Q: The target is a DUF5085 domain-containing protein from Bacillales: MVNPKDSIKYTSVVSRKYYFYYKDLEQHLSDFMSDVFKLKATIKGPLFYSINNIPLDEKMHAEFFIPIQEDYLDVTEDMHFHSYFCIDRMISTCDLADYEASTETSYGELLHYMESNYLRQTTPIFHIVSGDRTLPYLFIKIGVSAQSAEEIWL

The starting minibinder is: MKLTKEEIIDILENYDLDSLFIDVKGKTITFLQFEKYAKEFLDELSPKNKRKAKRVLKIRKKVPRVVFKLFL

Predicted starting complex, target first:
């Protein structure tokens, strides 16, 4: 189930970091997409997002990403335009269900794989929203590197 | 480095984070390790930190569902 050799590679990606209470996630995600459309961008790939912290007191730090067709976009100060967004050396799972238990299982599989293969996590956990209403799925990807000798021993 | 049970409990009781990694007294763990340890040692935490850990675990489970709802 774990893909041992995966990556995230897109050109022309718009992103924005968000700091919010979890209850407001839906609003912020909608606002992000609305702002991208207001900039006259044409979507060319999936929405993906990272969770950059453990949400203490329900305050989340997240970053939303969307690939666009345009080779340049004059973004607002709080948005970022990436000519090339690339993370090599990732492991991943595919979650075919949108139920809470499926995500927990996927995270556990990734952690078990890293422990069993002497890998350490080097990036936040990325979630790539894929499929359609008929066959929705989520890729869960994390960047990895080999553990050092000290890490393996202890 | 392998963490002892006491070190793990200390991390779960004293974390304060803005980043991917939790660093307490020079010991670090990742998001995935936090979820594993929080589940494993939940009943050994103070009432305050037990409630916090439960909320974190619940929020992490719900995020993908909300995103699916909005974008699929």
């Amino acid at each position: 189930m774990v893909n041992p050799k995966d990556s995230i590679k897109y050109t022309s990606v718009v992103s924005r970091k968000y700091y919010f209470y979890y209850k407001d996630l839906e609003q912020h995600l909608s606002d992000f997409m609305s702002d991208v459309f207001k900039l006259k961008a044409t979507i060319k790939g999936p929405l993906f997002y990272s969770i950059n912290n453990i949400p203490l007191d329900e305050k989340m730090h997240a970053e939303f990403f969307i690939p666009i067709q345009e080779d340049y976009l004059d973004v607002t100060e709080d948005m970022h335009f990436h000519s090339y967004f690339c993370i090599d050396r990732m492991i991943s799972t595919c979650d075919l269900a949108d139920y809470e238990a499926s995500t927990e299982t996927s995270y556990g599989e990734l952690l078990h794989y890293m422990e069993s293969n002497y890998l350490r996590q080097t990036t936040p956990i990325f979630h790539i929203v894929s499929g359609d209403r008929t066959l929705p799925y989520l890729f869960i990807k994390i960047g990895v590197s080999a553990q050092s000798a000290e890490e393996i021993w202890l | 480095m392998k963490l002892t049970k006491e070190e793990i409990i200390d991390i779960l009781e004293n974390y304060d984070l803005d980043s991917l990694f939790i660093d307490v007294k020079g010991k670090t763990i990742t998001f995935l390790q936090f979820e594993k340890y929080a589940k494993e040692f939940l009943d050994e935490l103070s009432p305050k930190n037990k409630r916090k850990a439960k909320r974190v675990l619940k929020i992490r489970k719900k995020v993908p569902r909300v995103v699916f709802k909005l974008f699929l």

A: Every structure and every change in binding here comes from computation, not measurement.

Q: What does E35R+K36E+K39E+L72M do to the starting design?

A: It underperforms in silico. No reliable pose emerges, so only the old contacts offer clues. The binder's K36 and K39 form salt bridges with the target's E115 and E104, and glutamates would plausibly turn that attraction into repulsion. The starting design remains the reference.

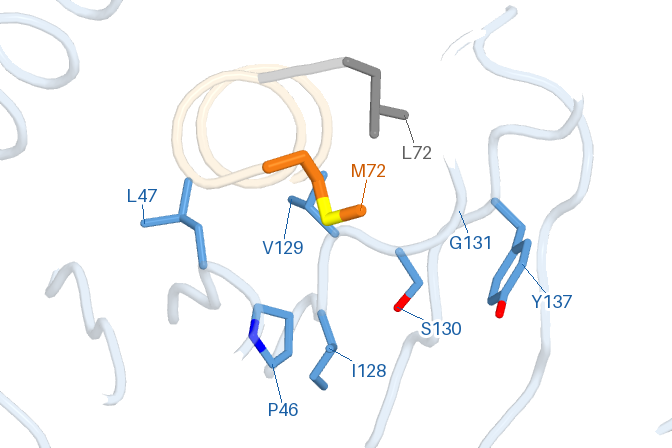
L72M, laid onto the earlier pose near the target's L47, V129 and Y137, with the old side chain gray, the new one orange and target residues blue. Dashes in these pictures mark polar contacts in a single prediction; some don't hold up in repeat predictions, and the text doesn't count them.

Q: What about L17S?

A: The modelled interaction gets stronger. In a binder loop, leucine rests against the target's I54 and L56. Serine keeps the L56 contact and gains a backbone hydrogen bond to the target's N53, so a smaller residue may let the loop settle better. This becomes the reference.

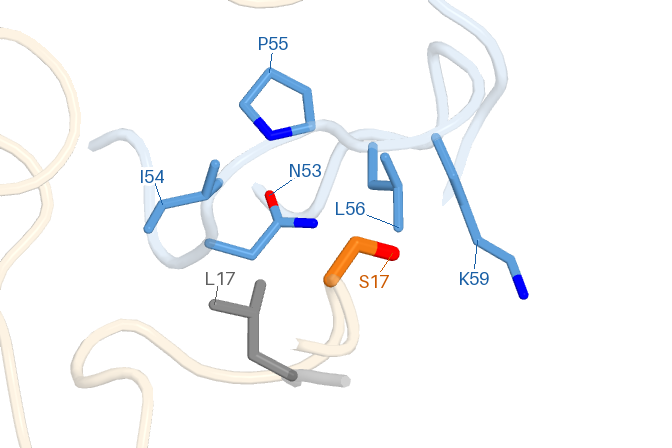
L17S beside the target's N53, I54, P55 and L56.

Q: And D18Q+T30K?

A: That is a large predicted loss, with no dependable pose. The binder's loop residue D18 hydrogen-bonds to the target's H61, while T30 only grazes the target's Q121. Disturbing the hydrogen bond is the more obvious suspect, but the edits are not separated.

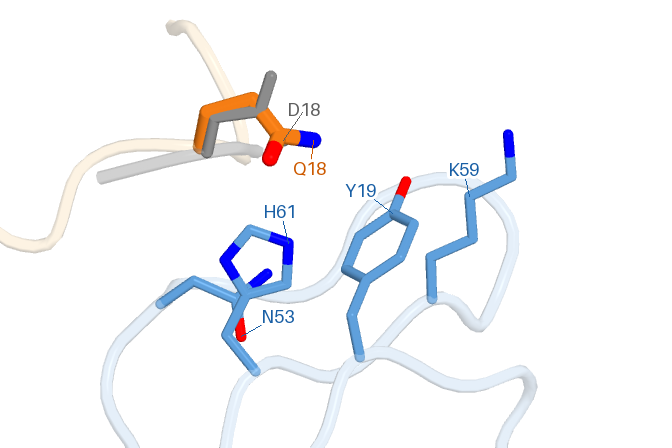
D18Q near the target's Y19, N53 and H61.

Q: How does F31V+I59L+V63W+F71W fare?

A: It comes out behind in the prediction. The binder's V31 keeps the contacts with the target's I54 and I125, while L59 loses the one with M60. Both tryptophans, in the binder's third helix, reach further: W63 adds the target's F20, I51 and A62, and W71 trades L29 for I43, I66 and V129. Broader contact evidently does not guarantee a better fit.

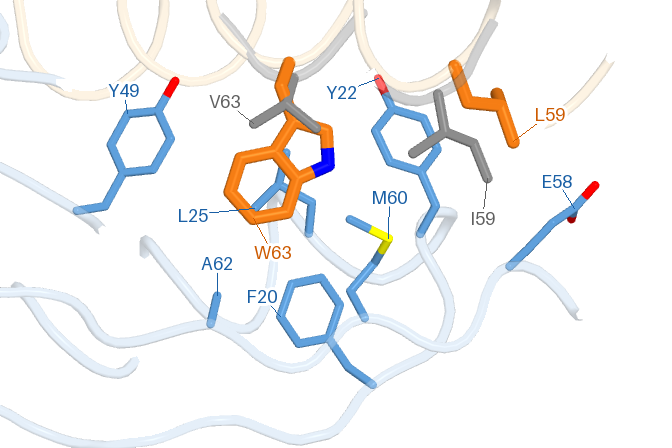
V63W and I59L among the target's F20, Y22, L25, Y49 and M60.

Q: What happens with L32Y+F71V?

A: The modelled interaction gets much weaker, and the binder cannot be placed with confidence. Its L32, in the second helix, sits among the target's Y107, L111, I125 and I142; F71 lies against L29, M33 and L47. Tyrosine may crowd the first hydrophobic patch, or valine may underfill the second.

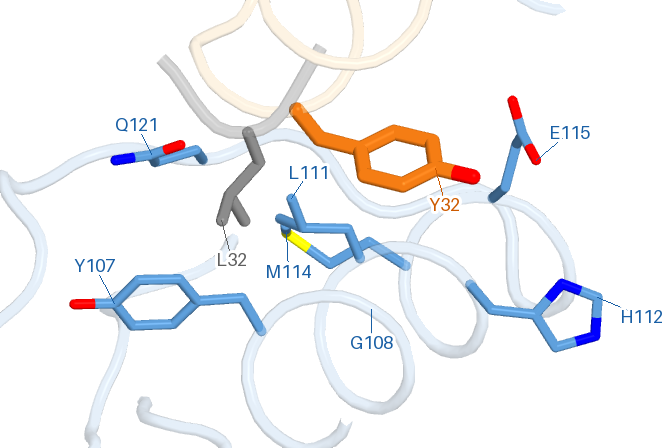
L32Y near the target's Y107, L111, M114 and E115.

Q: And K39P?

A: It is expected to hurt. The binder's lysine pairs with the target's E104, which proline merely brushes. Proline also lacks the backbone NH that a helix relies on, and distortion could explain why the nearby binder K36 loses its salt bridge to the target's E115.

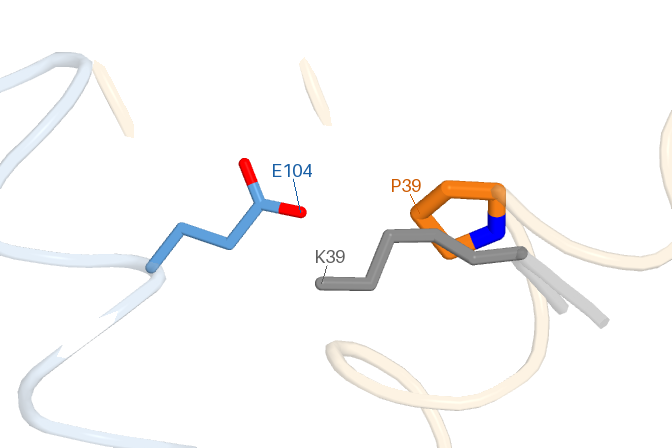
K39P beside the target's E104.

Q: What about F31H+F34I+K62N+F71R?

A: The prediction puts it behind the reference, without a trustworthy pose. The binder's F31 and F34 cover the target's I54, F71 occupies the patch around M33, and K62 makes little contact. Putting polar histidine and charged arginine against hydrophobic surfaces is a likely cost.

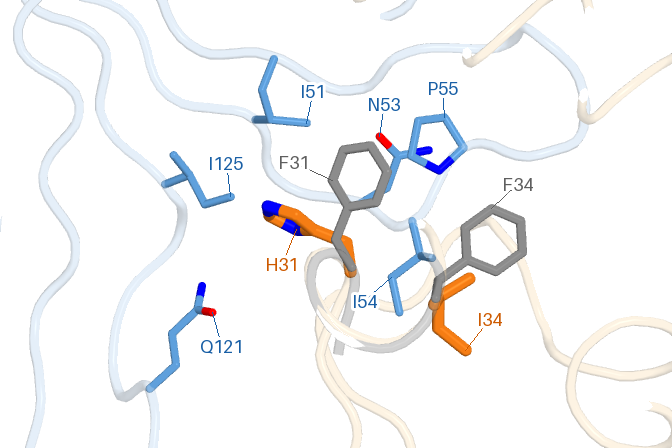
F31H and F34I near the target's I51, I54, P55 and I125.

Q: How does R60F do?

A: It outperforms the reference in silico and replaces it. In the binder's third helix, arginine hydrogen-bonds to the target's T103 and lies along E104 and Y107. Phenylalanine keeps Y107 and reaches I51 and P55 instead. Filling that hydrophobic space appears to be worth more than the hydrogen bond.

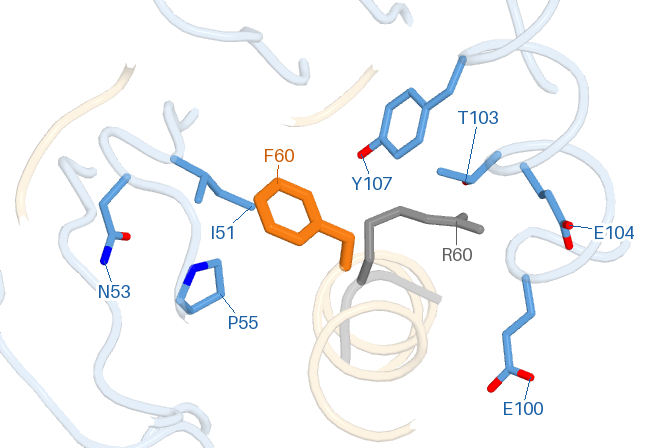
R60F among the target's I51, P55, T103 and Y107.

Q: And L32E+K52E+R55N+F68Y?

A: This variant falls far behind in the prediction, and its pose is uncertain. It puts charge into the hydrophobic site of the binder's L32, removes R55's salt bridge to the target's E58, and reverses the charge of K52 beside the target's L56. The binder's F68, nestled against the target's V129 and L138, also gains a hydroxyl. Any of these could contribute.

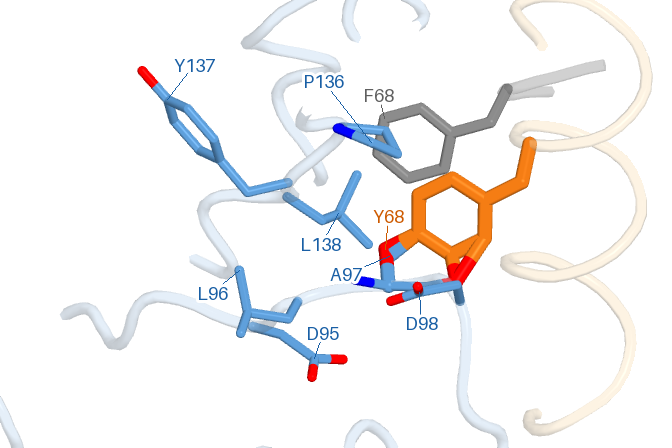
F68Y near the target's A97, P136, Y137 and L138.

Q: What does V67I change?

A: The predicted interaction stays about the same. Both side chains, in the binder's third helix, touch the target's L29, Y49 and V129. The extra carbon seems to fit without adding anything, and the reference keeps valine.

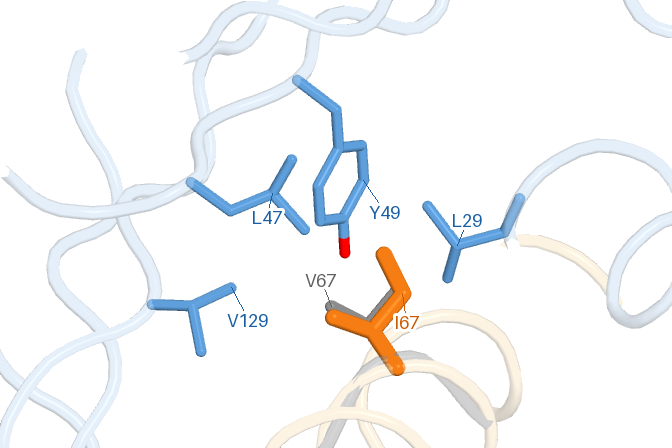
V67I among the target's L29, L47, Y49 and V129.

Q: What about D18G+S19I+V63S+F71L?

A: It underperforms badly in silico, with no convincing pose. Glycine removes the binder's D18 side chain, here touching the target's H61 and hydrogen-bonded to Y19. Serine brings a polar group to where the binder's V63 meets the target's L25, Y49 and M60. Those look costly, though the effects of S19I and F71L cannot be separated out.

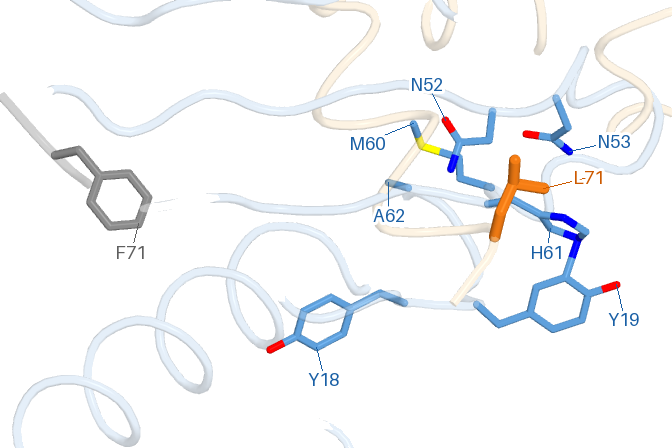
F71L, with the variant laid onto the earlier pose and the target's Y19, N52, N53 and H61 drawn.

Q: And S17D+S19G+V66P+L70A?

A: The result is a predicted loss. The binder's G19 gains a backbone hydrogen bond with the target's I54, but D17 loses the one to N53. In the binder's third helix, P66 gives up the target's L25, and A70 no longer reaches E26 or L29. Thinner packing and a proline in the helix may outweigh the new bond.

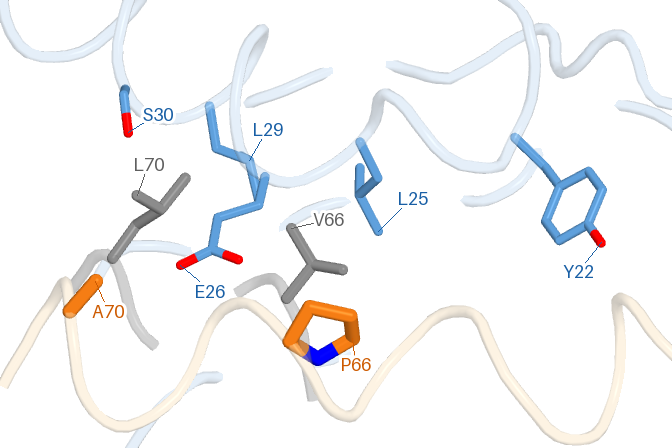
V66P and L70A facing the target's L25, E26 and L29.

Q: How does D16V+D18M+T30S+V56L fare?

A: The modelled interaction becomes far weaker, and no pose is reliable. D16V removes a like charge near the target's D57, which might seem useful, but methionine cannot reproduce the binder D18's hydrogen bond to the target's Y19. The other edits alter contacts with the target's Q121, P55 and L56, so the cause stays open.

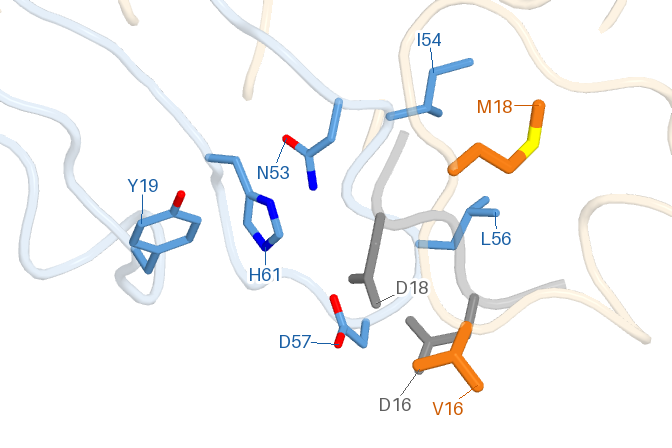
D18M and D16V near the target's Y19, D57 and H61.

Q: What about S19E+K61S?

A: The pair comes out ahead in the prediction and becomes the reference. Binder position 19 only skims the target's N52, N53 and I54, before and after, while K61S gives up a salt bridge to the target's E104. The edited residues' contacts do not explain the gain, though elsewhere the binder's F21 and T30 engage the target's Q121.

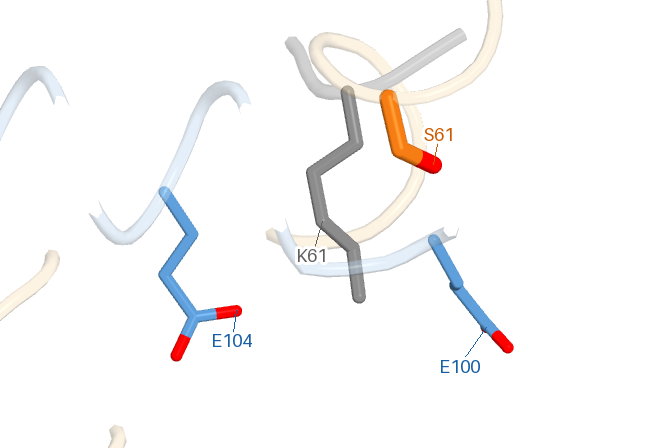
K61S beside the target's E100 and E104.

Q: And D18T+E35P+V67H+F68W?

A: That set is expected to hurt considerably. The binder's T18 loses the hydrogen bond to the target's H61, and P35 loses touch with the target. Binder H67 hydrogen-bonds to the target's Y49 but leaves L29 and V129, while W68 keeps only the target's P136. Both the loop's polar contact and the helix's hydrophobic packing appear to suffer.

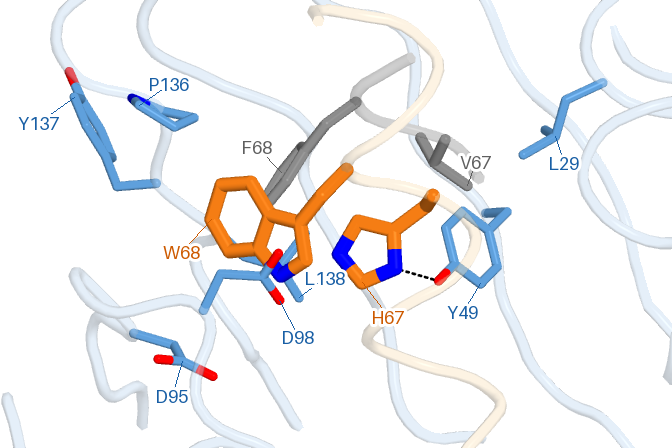
F68W and V67H near the target's L29, Y49, P136 and L138.

Q: What does E35R+L57I+V63A+F71L do?

A: It gives a predicted gain and becomes the reference. The binder's E35 sits near the like-charged target E104; arginine instead forms a salt bridge and a backbone hydrogen bond with it. Binder I57 hardly touches the target, A63 keeps only the target's Y49, and L71 retains M33, L47 and V129. The charge reversal is an appealing explanation, but is not isolated. E35R and F71L also appear in earlier losing variants, so a set's outcome says little about each member.

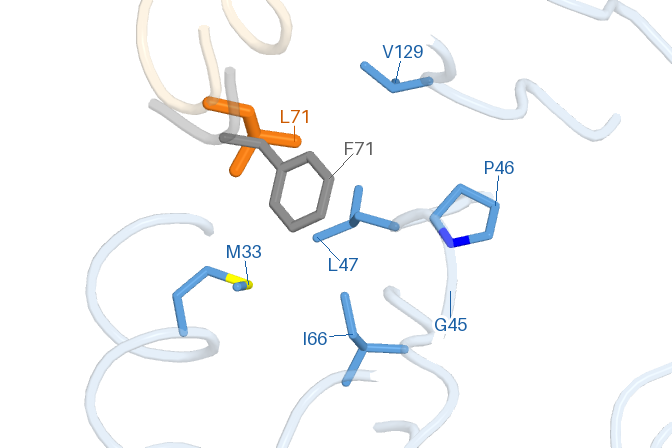
F71L among the target's M33, L47, I66 and V129.

Q: What about D18W?

A: The predicted loss is large. Aspartate hydrogen-bonds to the target's H61, whereas tryptophan only grazes N53, and the neighbouring binder E19 loses its backbone bond with the target's I54. This single edit suggests that aspartate helps hold the loop in place, consistent with the heavy losses whenever it is replaced.

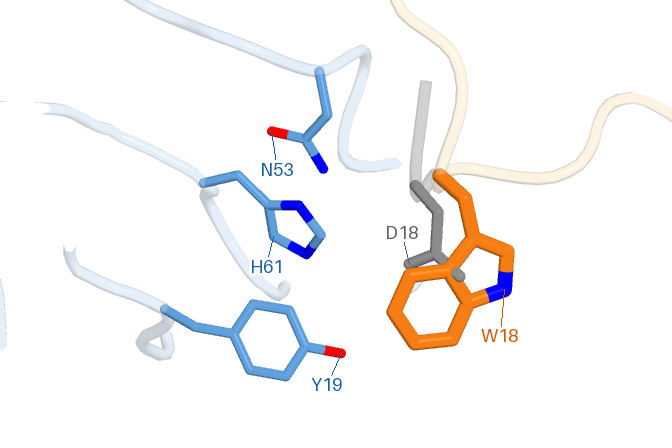
D18W near the target's Y19, N53 and H61.

Q: And R35Y+S61A+K62R+L70Y?

A: The variant underperforms in silico. The binder's R62 gains a salt bridge to the target's E100, and Y70 extends to the target's E26 and M33. However, binder Y35 loses the salt bridge to the target's E104, and A61 loses the hydrogen bond that serine makes to it in the reference. Those E104 contacts may matter more than the additions.

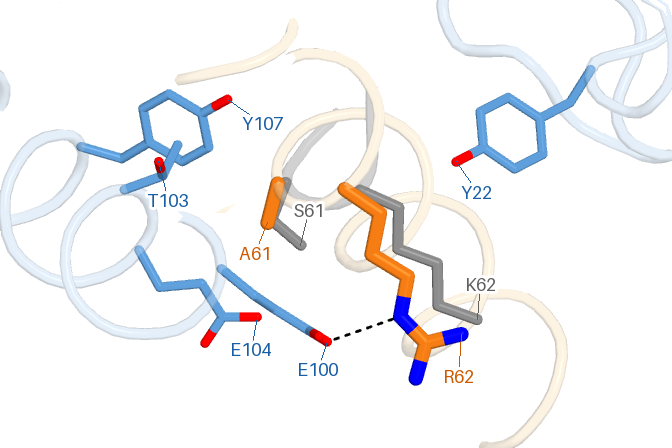
S61A and K62R near the target's Y22, E100, T103 and E104.

Q: What happens with A63P?

A: The modelled interaction gets much weaker. Alanine touches the target's Y49, but proline meets Y99 instead, and the binder's R35 loses contacts with the target's E104. Proline probably distorts the binder's third helix and shifts how the binder sits.

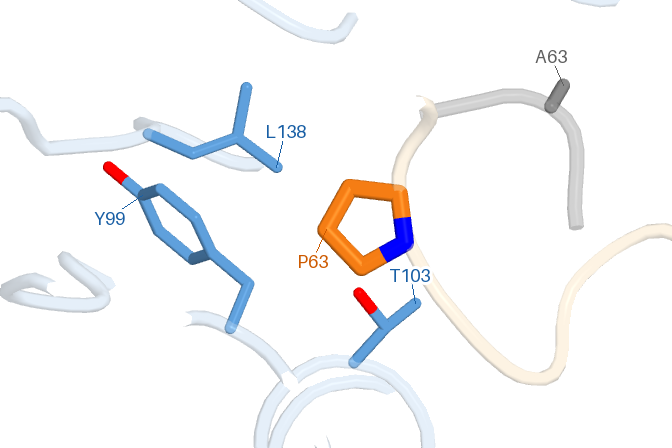
A63P near the target's Y99, T103 and L138, with the old binder laid onto the new pose.

Q: Which design is best overall, and what does this target want?

A: The best carries L17S+S19E+E35R+L57I+R60F+K61S+V63A+F71L and comes out far ahead of the start in the prediction: MKLTKEEIIDILENYDSDELFIDVKGKTITFLQFRKYAKEFLDELSPKNKRKAKRVIKIFSKAPRVVFKLLL

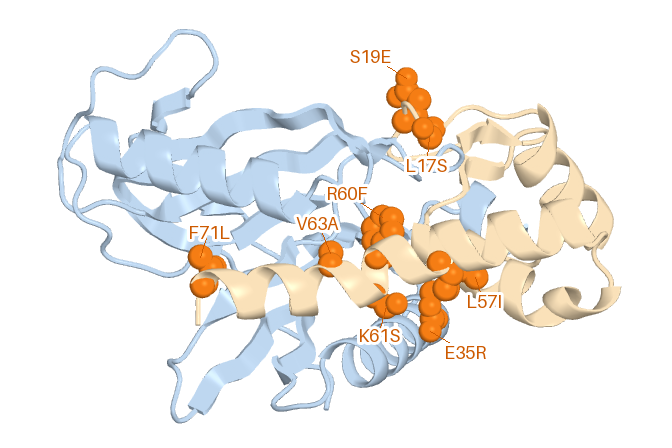
The final complex, with the target pale blue, the binder pale orange and side chains that differ from the start as orange spheres.

The predictions favor a hydrophobic face on the binder's third helix: aromatic F60 against the target's I51, P55 and Y107, V67 or isoleucine against L29 and Y49, F68 against V129 and L138, and L71 against M33 and L47. In the binder's second helix, F31 and L32 cover the target's I54, Y107 and L111, while positively charged R35, K36 and K39 meet the target's E104 and E115. In the binder's loop, they favor a small serine at 17, bonded through the backbone to the target's N53, and aspartate at 18, facing H61.

They argue against replacing the binder's D18 or putting proline in its contacting helices. Less certainly, since those edits come in groups, they disfavor acidic residues opposite the target's glutamates, and polar or oversized side chains in its hydrophobic patches.